Q: What surface of the target does the binder cover?

A: The target is the Escherichia coli antitoxin MqsA. The 65-residue minibinder lies across a strand, an extended loop and a helix with nonpolar side chains between charged ones. All structures and binding outcomes here are computed predictions, not measurements.

Q: The target sequence is: MKCPVCHQGEMVSGIKDIPYTFRGRKTVLKGIHGLYCVHCEESIMNKEESDAFMAQVKAFRASVNAETVAPEFIVKVRKKLSLTQKEASEIFGGGVNAFSRYEKGNAQPHPSTIKLLRVLDKHPELLNEIR

The starting binder is: QKYFPFGYLLKLILRASAGKATPEEIERAREAFEEREKKIKDEEQLEMFQQFKQLFKEIVEDNKQ

In the first round, how does F6→V look for binding?

A: Unremarkable, with predicted binding unchanged. In the binder's opening loop, F6 has no steady contact, while valine rests against target S43 and M45 and makes backbone hydrogen bonds to target E42 and S43. Binder Y3 loses target E49, perhaps offsetting this. The starting design stays.

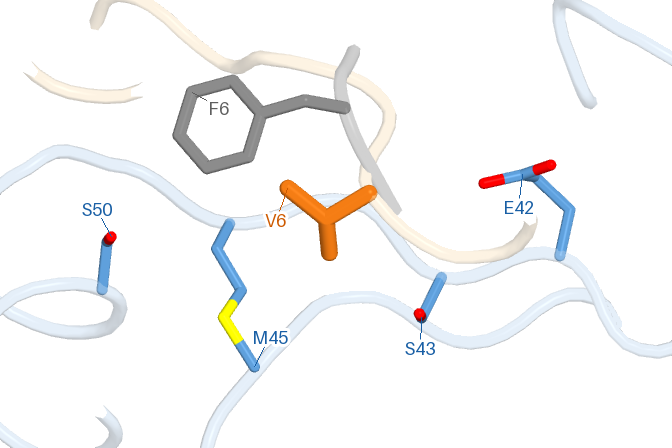
F6→V near target E42, S43 and M45, with the old side chain gray, the new one orange and target residues blue. Here and below, any dashes link polar atoms that lie close in one sampled model; some don't hold up in repeat predictions, and the text doesn't count them.

Q: Is the F6→V + M48→I variant a stronger binder?

A: Yes, it is predicted to be stronger, and becomes the best design so far. In binder helix 3, M48 touches target K47, while isoleucine also reaches N46 and S50 of the target. Valine again pairs with the backbone of target S43. Since F6→V alone is neutral, the branched isoleucine probably supplies the gain, at least alongside V6.

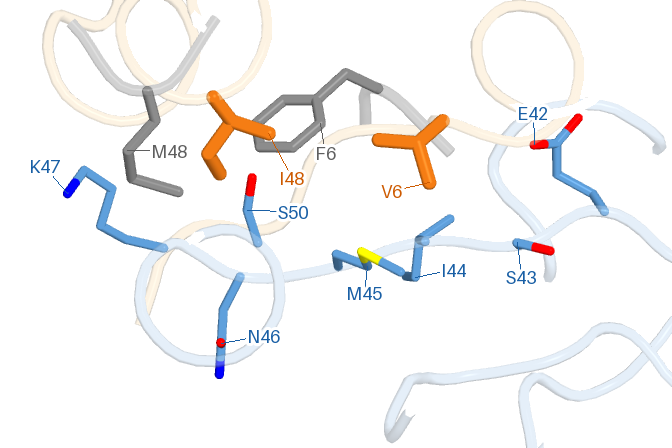
F6→V + M48→I near target S43, M45, N46, K47 and S50.

Q: Does V6→Y leave binding increased, decreased or unchanged?

A: Decreased, in the prediction, so V6 stays. Tyrosine only grazes target P4 and I44, and the loop's backbone bonds to target S43 and M45 disappear. The ring seems to disturb the pairing of the two chains.

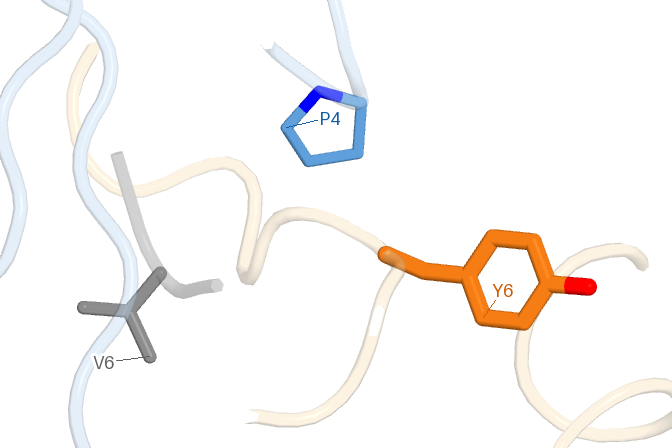
V6→Y near target P4, with the old binder laid onto the new pose.

Q: How does the F4→N variant bind compared with the best design so far?

A: Far more weakly, by prediction. Asparagine keeps this loop position's backbone bond to target M45, touches target N46 and hydrogen-bonds to target S50. But the binder shifts, and its V6 loses the backbone bond to target S43. Phenylalanine may help hold the loop in place.

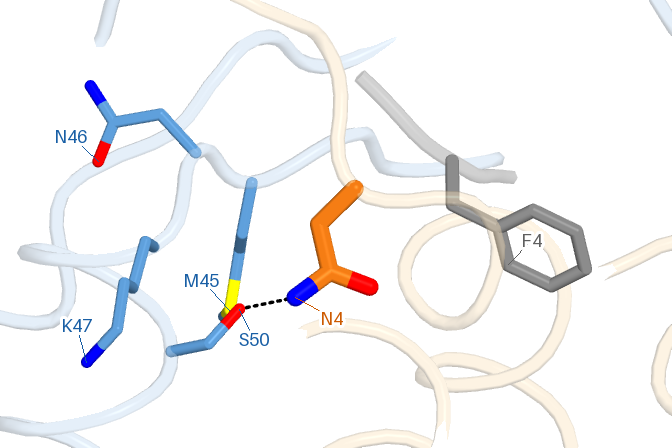
F4→N near target M45, N46 and S50.

Q: What verdict would you give I48→W?

A: Unfavourable; predicted binding falls sharply. Isoleucine fits against target N46, K47 and S50, whereas the tryptophan variant cannot be placed on the target reliably. The large ring plausibly lacks room.

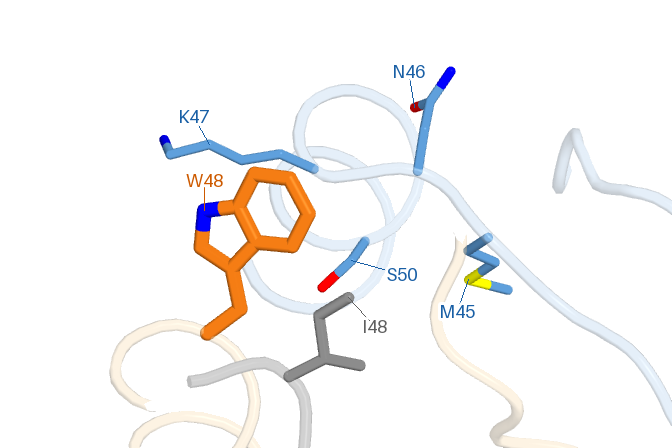
I48→W near target N46, K47 and S50.

Q: How does K2→Y look for binding?

A: Poor; modelled binding deteriorates. The loop lysine only brushes the target. Tyrosine settles against target N46, but binder Q1 loses that same contact and binder S17 loses target Y20. The contacts offer no clear cause.

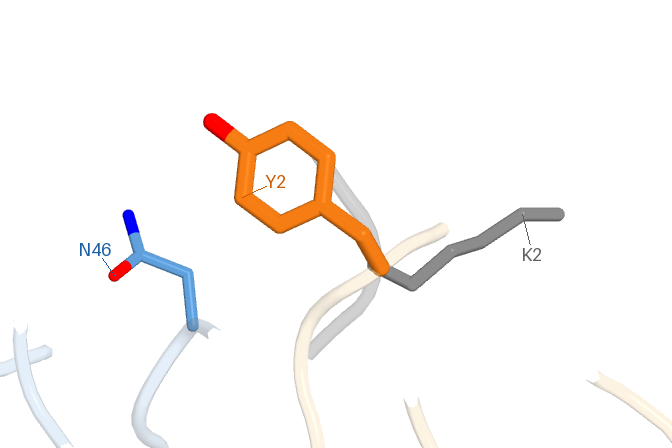
K2→Y near target N46.

Q: Is the Q51→L variant a stronger binder?

A: No, it is expected to bind about as well, so Q51 stays in helix 3. Leucine gives up hydrogen bonds to target S50 and D51, keeps target M54 and leans on target K47 and S50. Packing apparently compensates for the polar bonds.

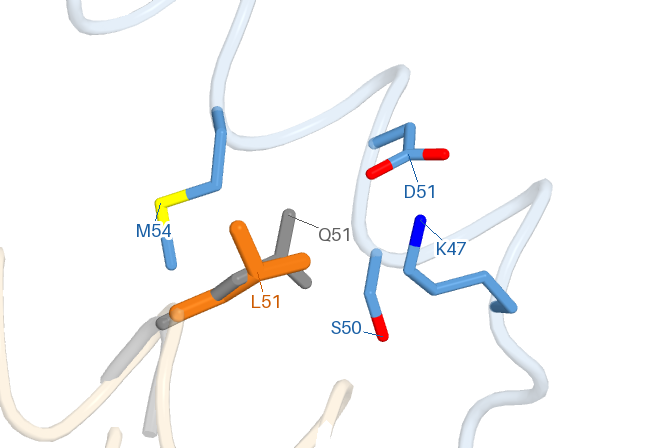
Q51→L near target K47, S50, D51 and M54.

Q: How would you classify the effect of A18→Y on binding?

A: Unchanged in the prediction, and alanine stays. Either residue at this helix 1 position merely skims target T21, so the ring finds little to grip.

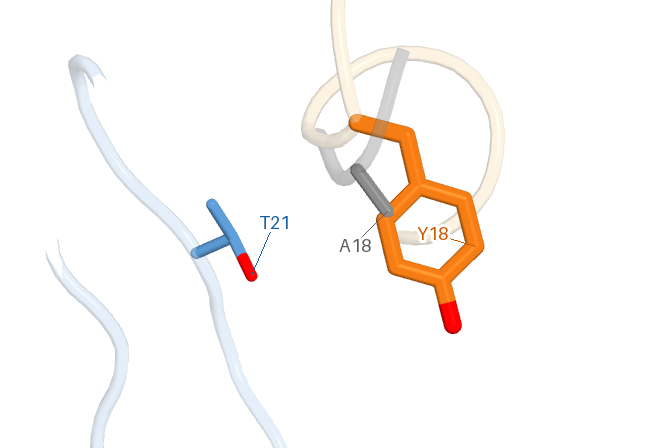
A18→Y near target T21.

Q: Describe how S17→W binds relative to the best design so far.

A: It is predicted to bind far more weakly. In helix 1, serine touches target Y20 and hydrogen-bonds to the backbone of target T21. Tryptophan touches both but loses the bond, and binder L14 leaves target I18. A small polar residue probably lets the helix sit closer to this strand.

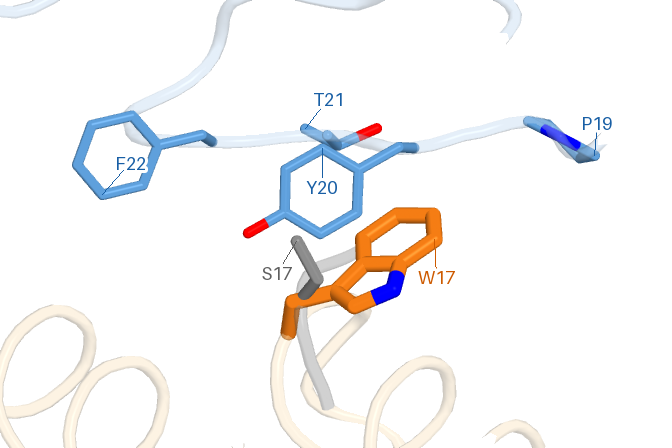
S17→W near target Y20 and T21.

Q: What is your verdict on E44→D?

A: Neutral; computed binding is flat, and E44 stays. The shorter acid in helix 3 nearly loses touch with target K47, but binder E47 forms a salt bridge to that lysine, possibly compensating.

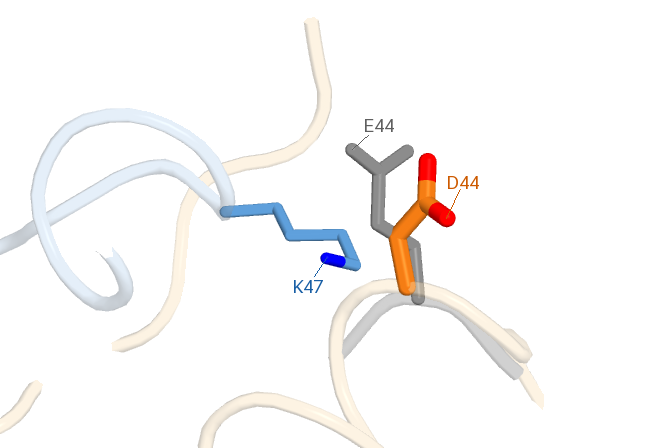
E44→D near target K47.

Q: How does Y3→H + S17→Y look?

A: Very poor; predicted binding deteriorates greatly. Beforehand, binder Y3 lies against target L35, I44, M45 and N46, and binder S17 bonds to target T21. Afterwards no dependable placement emerges. Bulk at position 17 is a suspect, given S17→W, but this round cannot separate the mutations.

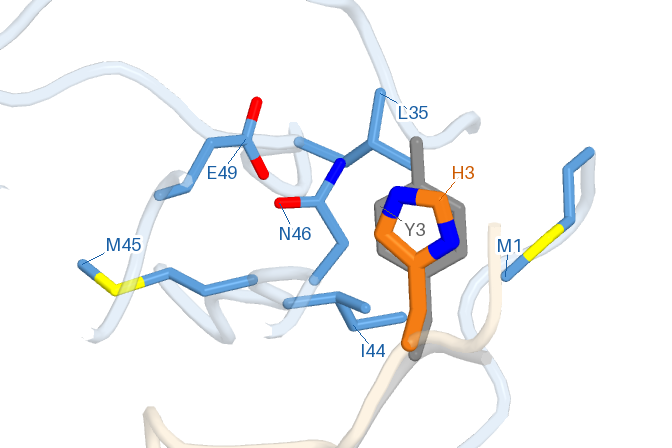
Y3→H near target L35, I44, M45 and N46.

Q: Is V6→M a stronger binder?

A: No, it is modelled as weaker. Methionine keeps the backbone bond to target S43 but loses valine's packing against target S43 and M45, while binder Y3 loses target L35 and M45. Poorer loop packing may be responsible. Size alone is an unlikely reason, since phenylalanine and valine fare alike.

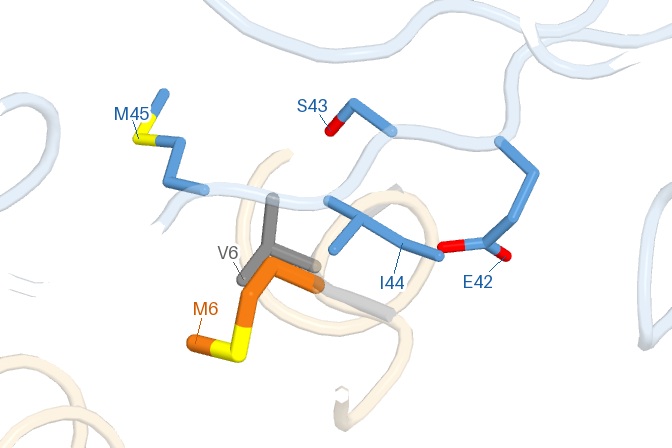
V6→M near target E42, S43 and M45.

Q: Is binding increased, decreased or unchanged with D62→F?

A: Decreased, by prediction. Late in helix 3, aspartate touches target F22 and forms a salt bridge with target R61. Phenylalanine contacts target F22 and R23, which apparently cannot replace the charge pair.

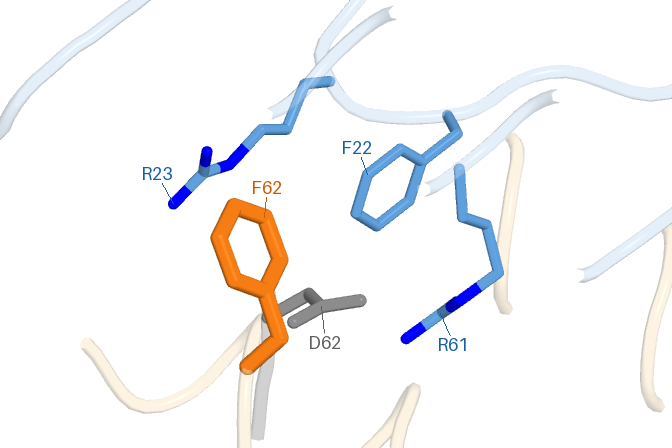
D62→F near target F22, R23 and R61.

Q: How does A32→I compare with the best design so far?

A: It is expected to bind about equally, and is not kept. Neither residue at this helix 2 position makes steady contact with the target, so the extra nonpolar bulk has no partner there.

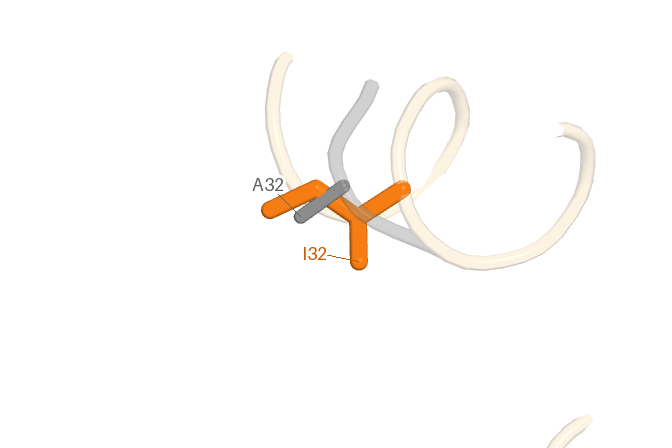
A32→I, with no target residue close enough to be drawn.

Q: What verdict does P5→K get?

A: Neutral; predicted binding holds level, and proline stays. This loop position swaps target I44 for target P4, while binder V6 picks up the vacated contact, which may even things out.

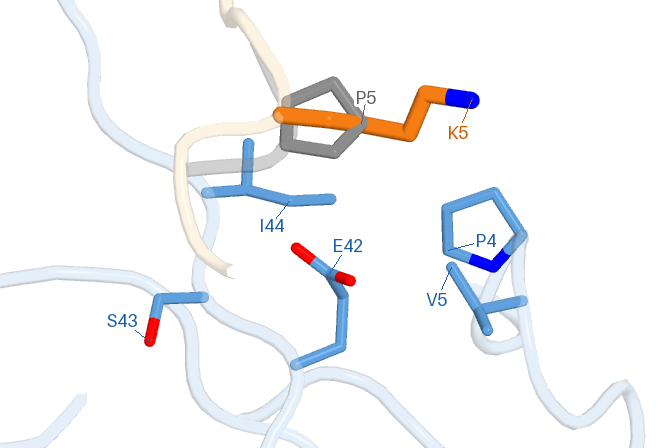
P5→K near target P4 and I44.

Q: How does F52→H + I59→V look for binding?

A: Poor; computed binding drops steeply. In helix 3, F52 sits against target F53 and M54. Histidine keeps the first, loses the second and hydrogen-bonds to target S50. Valine contacts target Y20, which isoleucine only grazes. A polar ring on a nonpolar patch is a plausible cost, though neither mutation is tested alone.

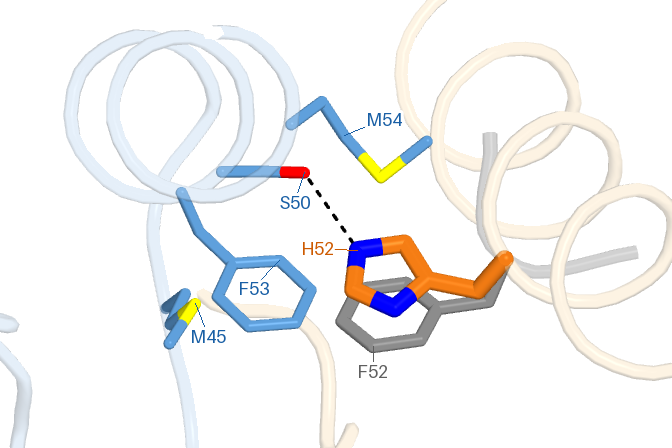
F52→H near target S50, F53 and M54.

Q: Is the E58→Q variant a stronger binder?

A: Yes, slightly, in the prediction, and it becomes the best design so far. In helix 3, a salt bridge to target R61 gives way to simple packing, while binder L14 gains target P19 and binder S17 gains target T21. Those additions may help, but the local change does not explain the gain.

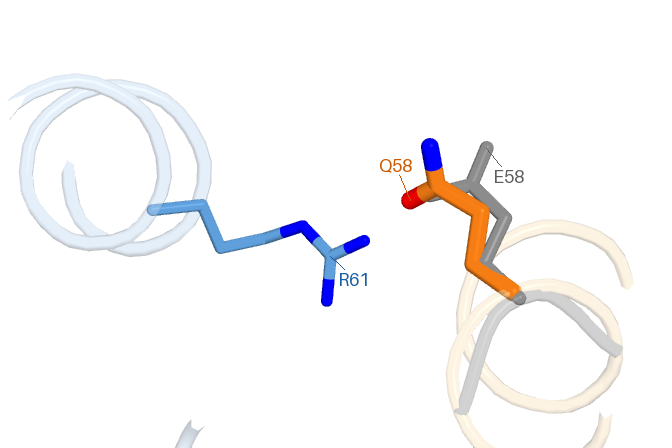
E58→Q near target R61.

Q: How would you classify the effect of L55→F + I59→Y?

A: Predicted binding is greatly decreased. In helix 3, phenylalanine keeps leucine's contacts with target M54 and V57 and adds target Y20. Tyrosine presses on that same residue, which isoleucine hardly reaches, and bonds to the backbone of target T21. However, binder L14 and S17 lose target P19 and Y20, respectively. Together the rings may crowd helix 1 away from the strand.

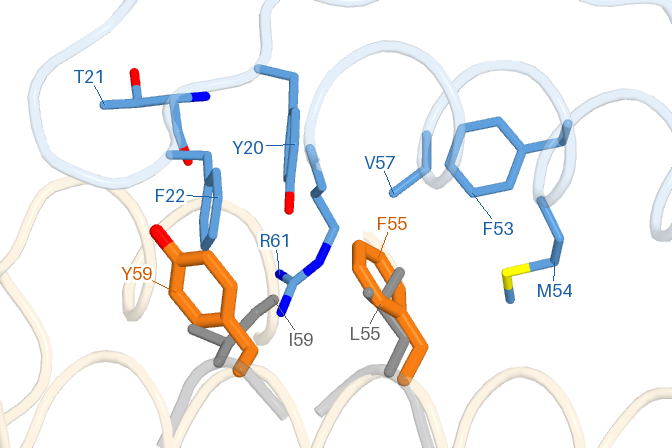
L55→F + I59→Y near target Y20, T21, M54 and V57.

Q: Describe how Y3→Q binds compared with the best design so far.

A: Slightly more tightly, by prediction, so it is kept. In the loop, glutamine retains target I44 and N46 but gives up tyrosine's contacts with target L35 and M45. Binder V6 gains a backbone hydrogen bond to target E42, and binder K11 a salt bridge to target E41. Both also appear in losing variants, so the cause is uncertain.

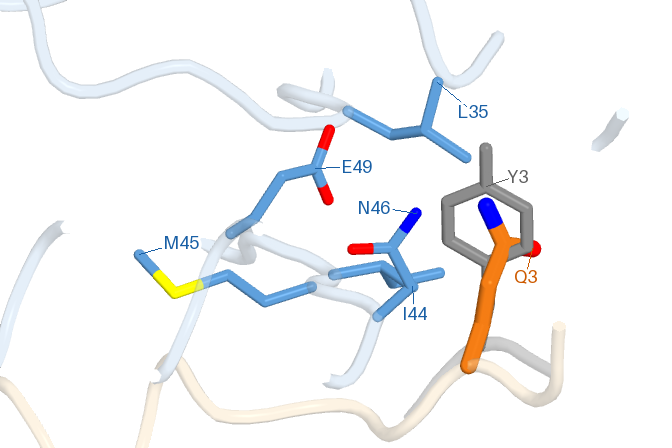
Y3→Q near target L35, I44, M45 and N46.

Q: Which design is best overall?

A: The one carrying Y3→Q + F6→V + M48→I + E58→Q, predicted to bind far better than the start. Its sequence is: QKQFPVGYLLKLILRASAGKATPEEIERAREAFEEREKKIKDEEQLEIFQQFKQLFKQIVEDNKQ

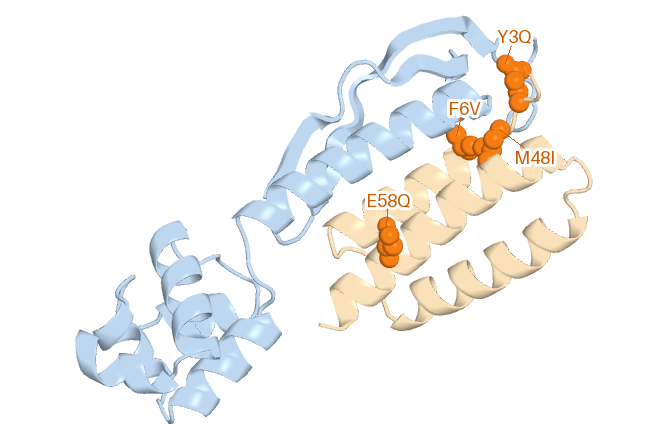
The final complex, with the target pale blue, the binder pale orange and side chains that differ from the start as orange spheres.

Q: What does this target want from a binder?

A: The predictions favour a loop whose backbone, at binder positions 4 and 6, pairs with target M45 and S43. Phenylalanine suits position 4 and valine suits 6, while glutamine has a slight edge over tyrosine at 3.

Along the target helix, they favour nonpolar side chains of fitting size. Binder I48 against target N46, K47 and S50 has the clearest support. Binder F52 and L55 cover the patch of target F53, M54 and V57, though their evidence comes from paired mutations. Near target R61, they favour aspartate at binder position 62 and, slightly, neutral glutamine at 58. Beside target Y20 and T21, they favour a small serine at binder position 17.

They disfavour tryptophan at binder positions 17 or 48, asparagine at 4, tyrosine at 2, tyrosine or methionine at 6, phenylalanine at 62, and paired aromatics at 55 and 59. Several of these gain a local contact while losing others, so each mutation is best judged across the whole interface.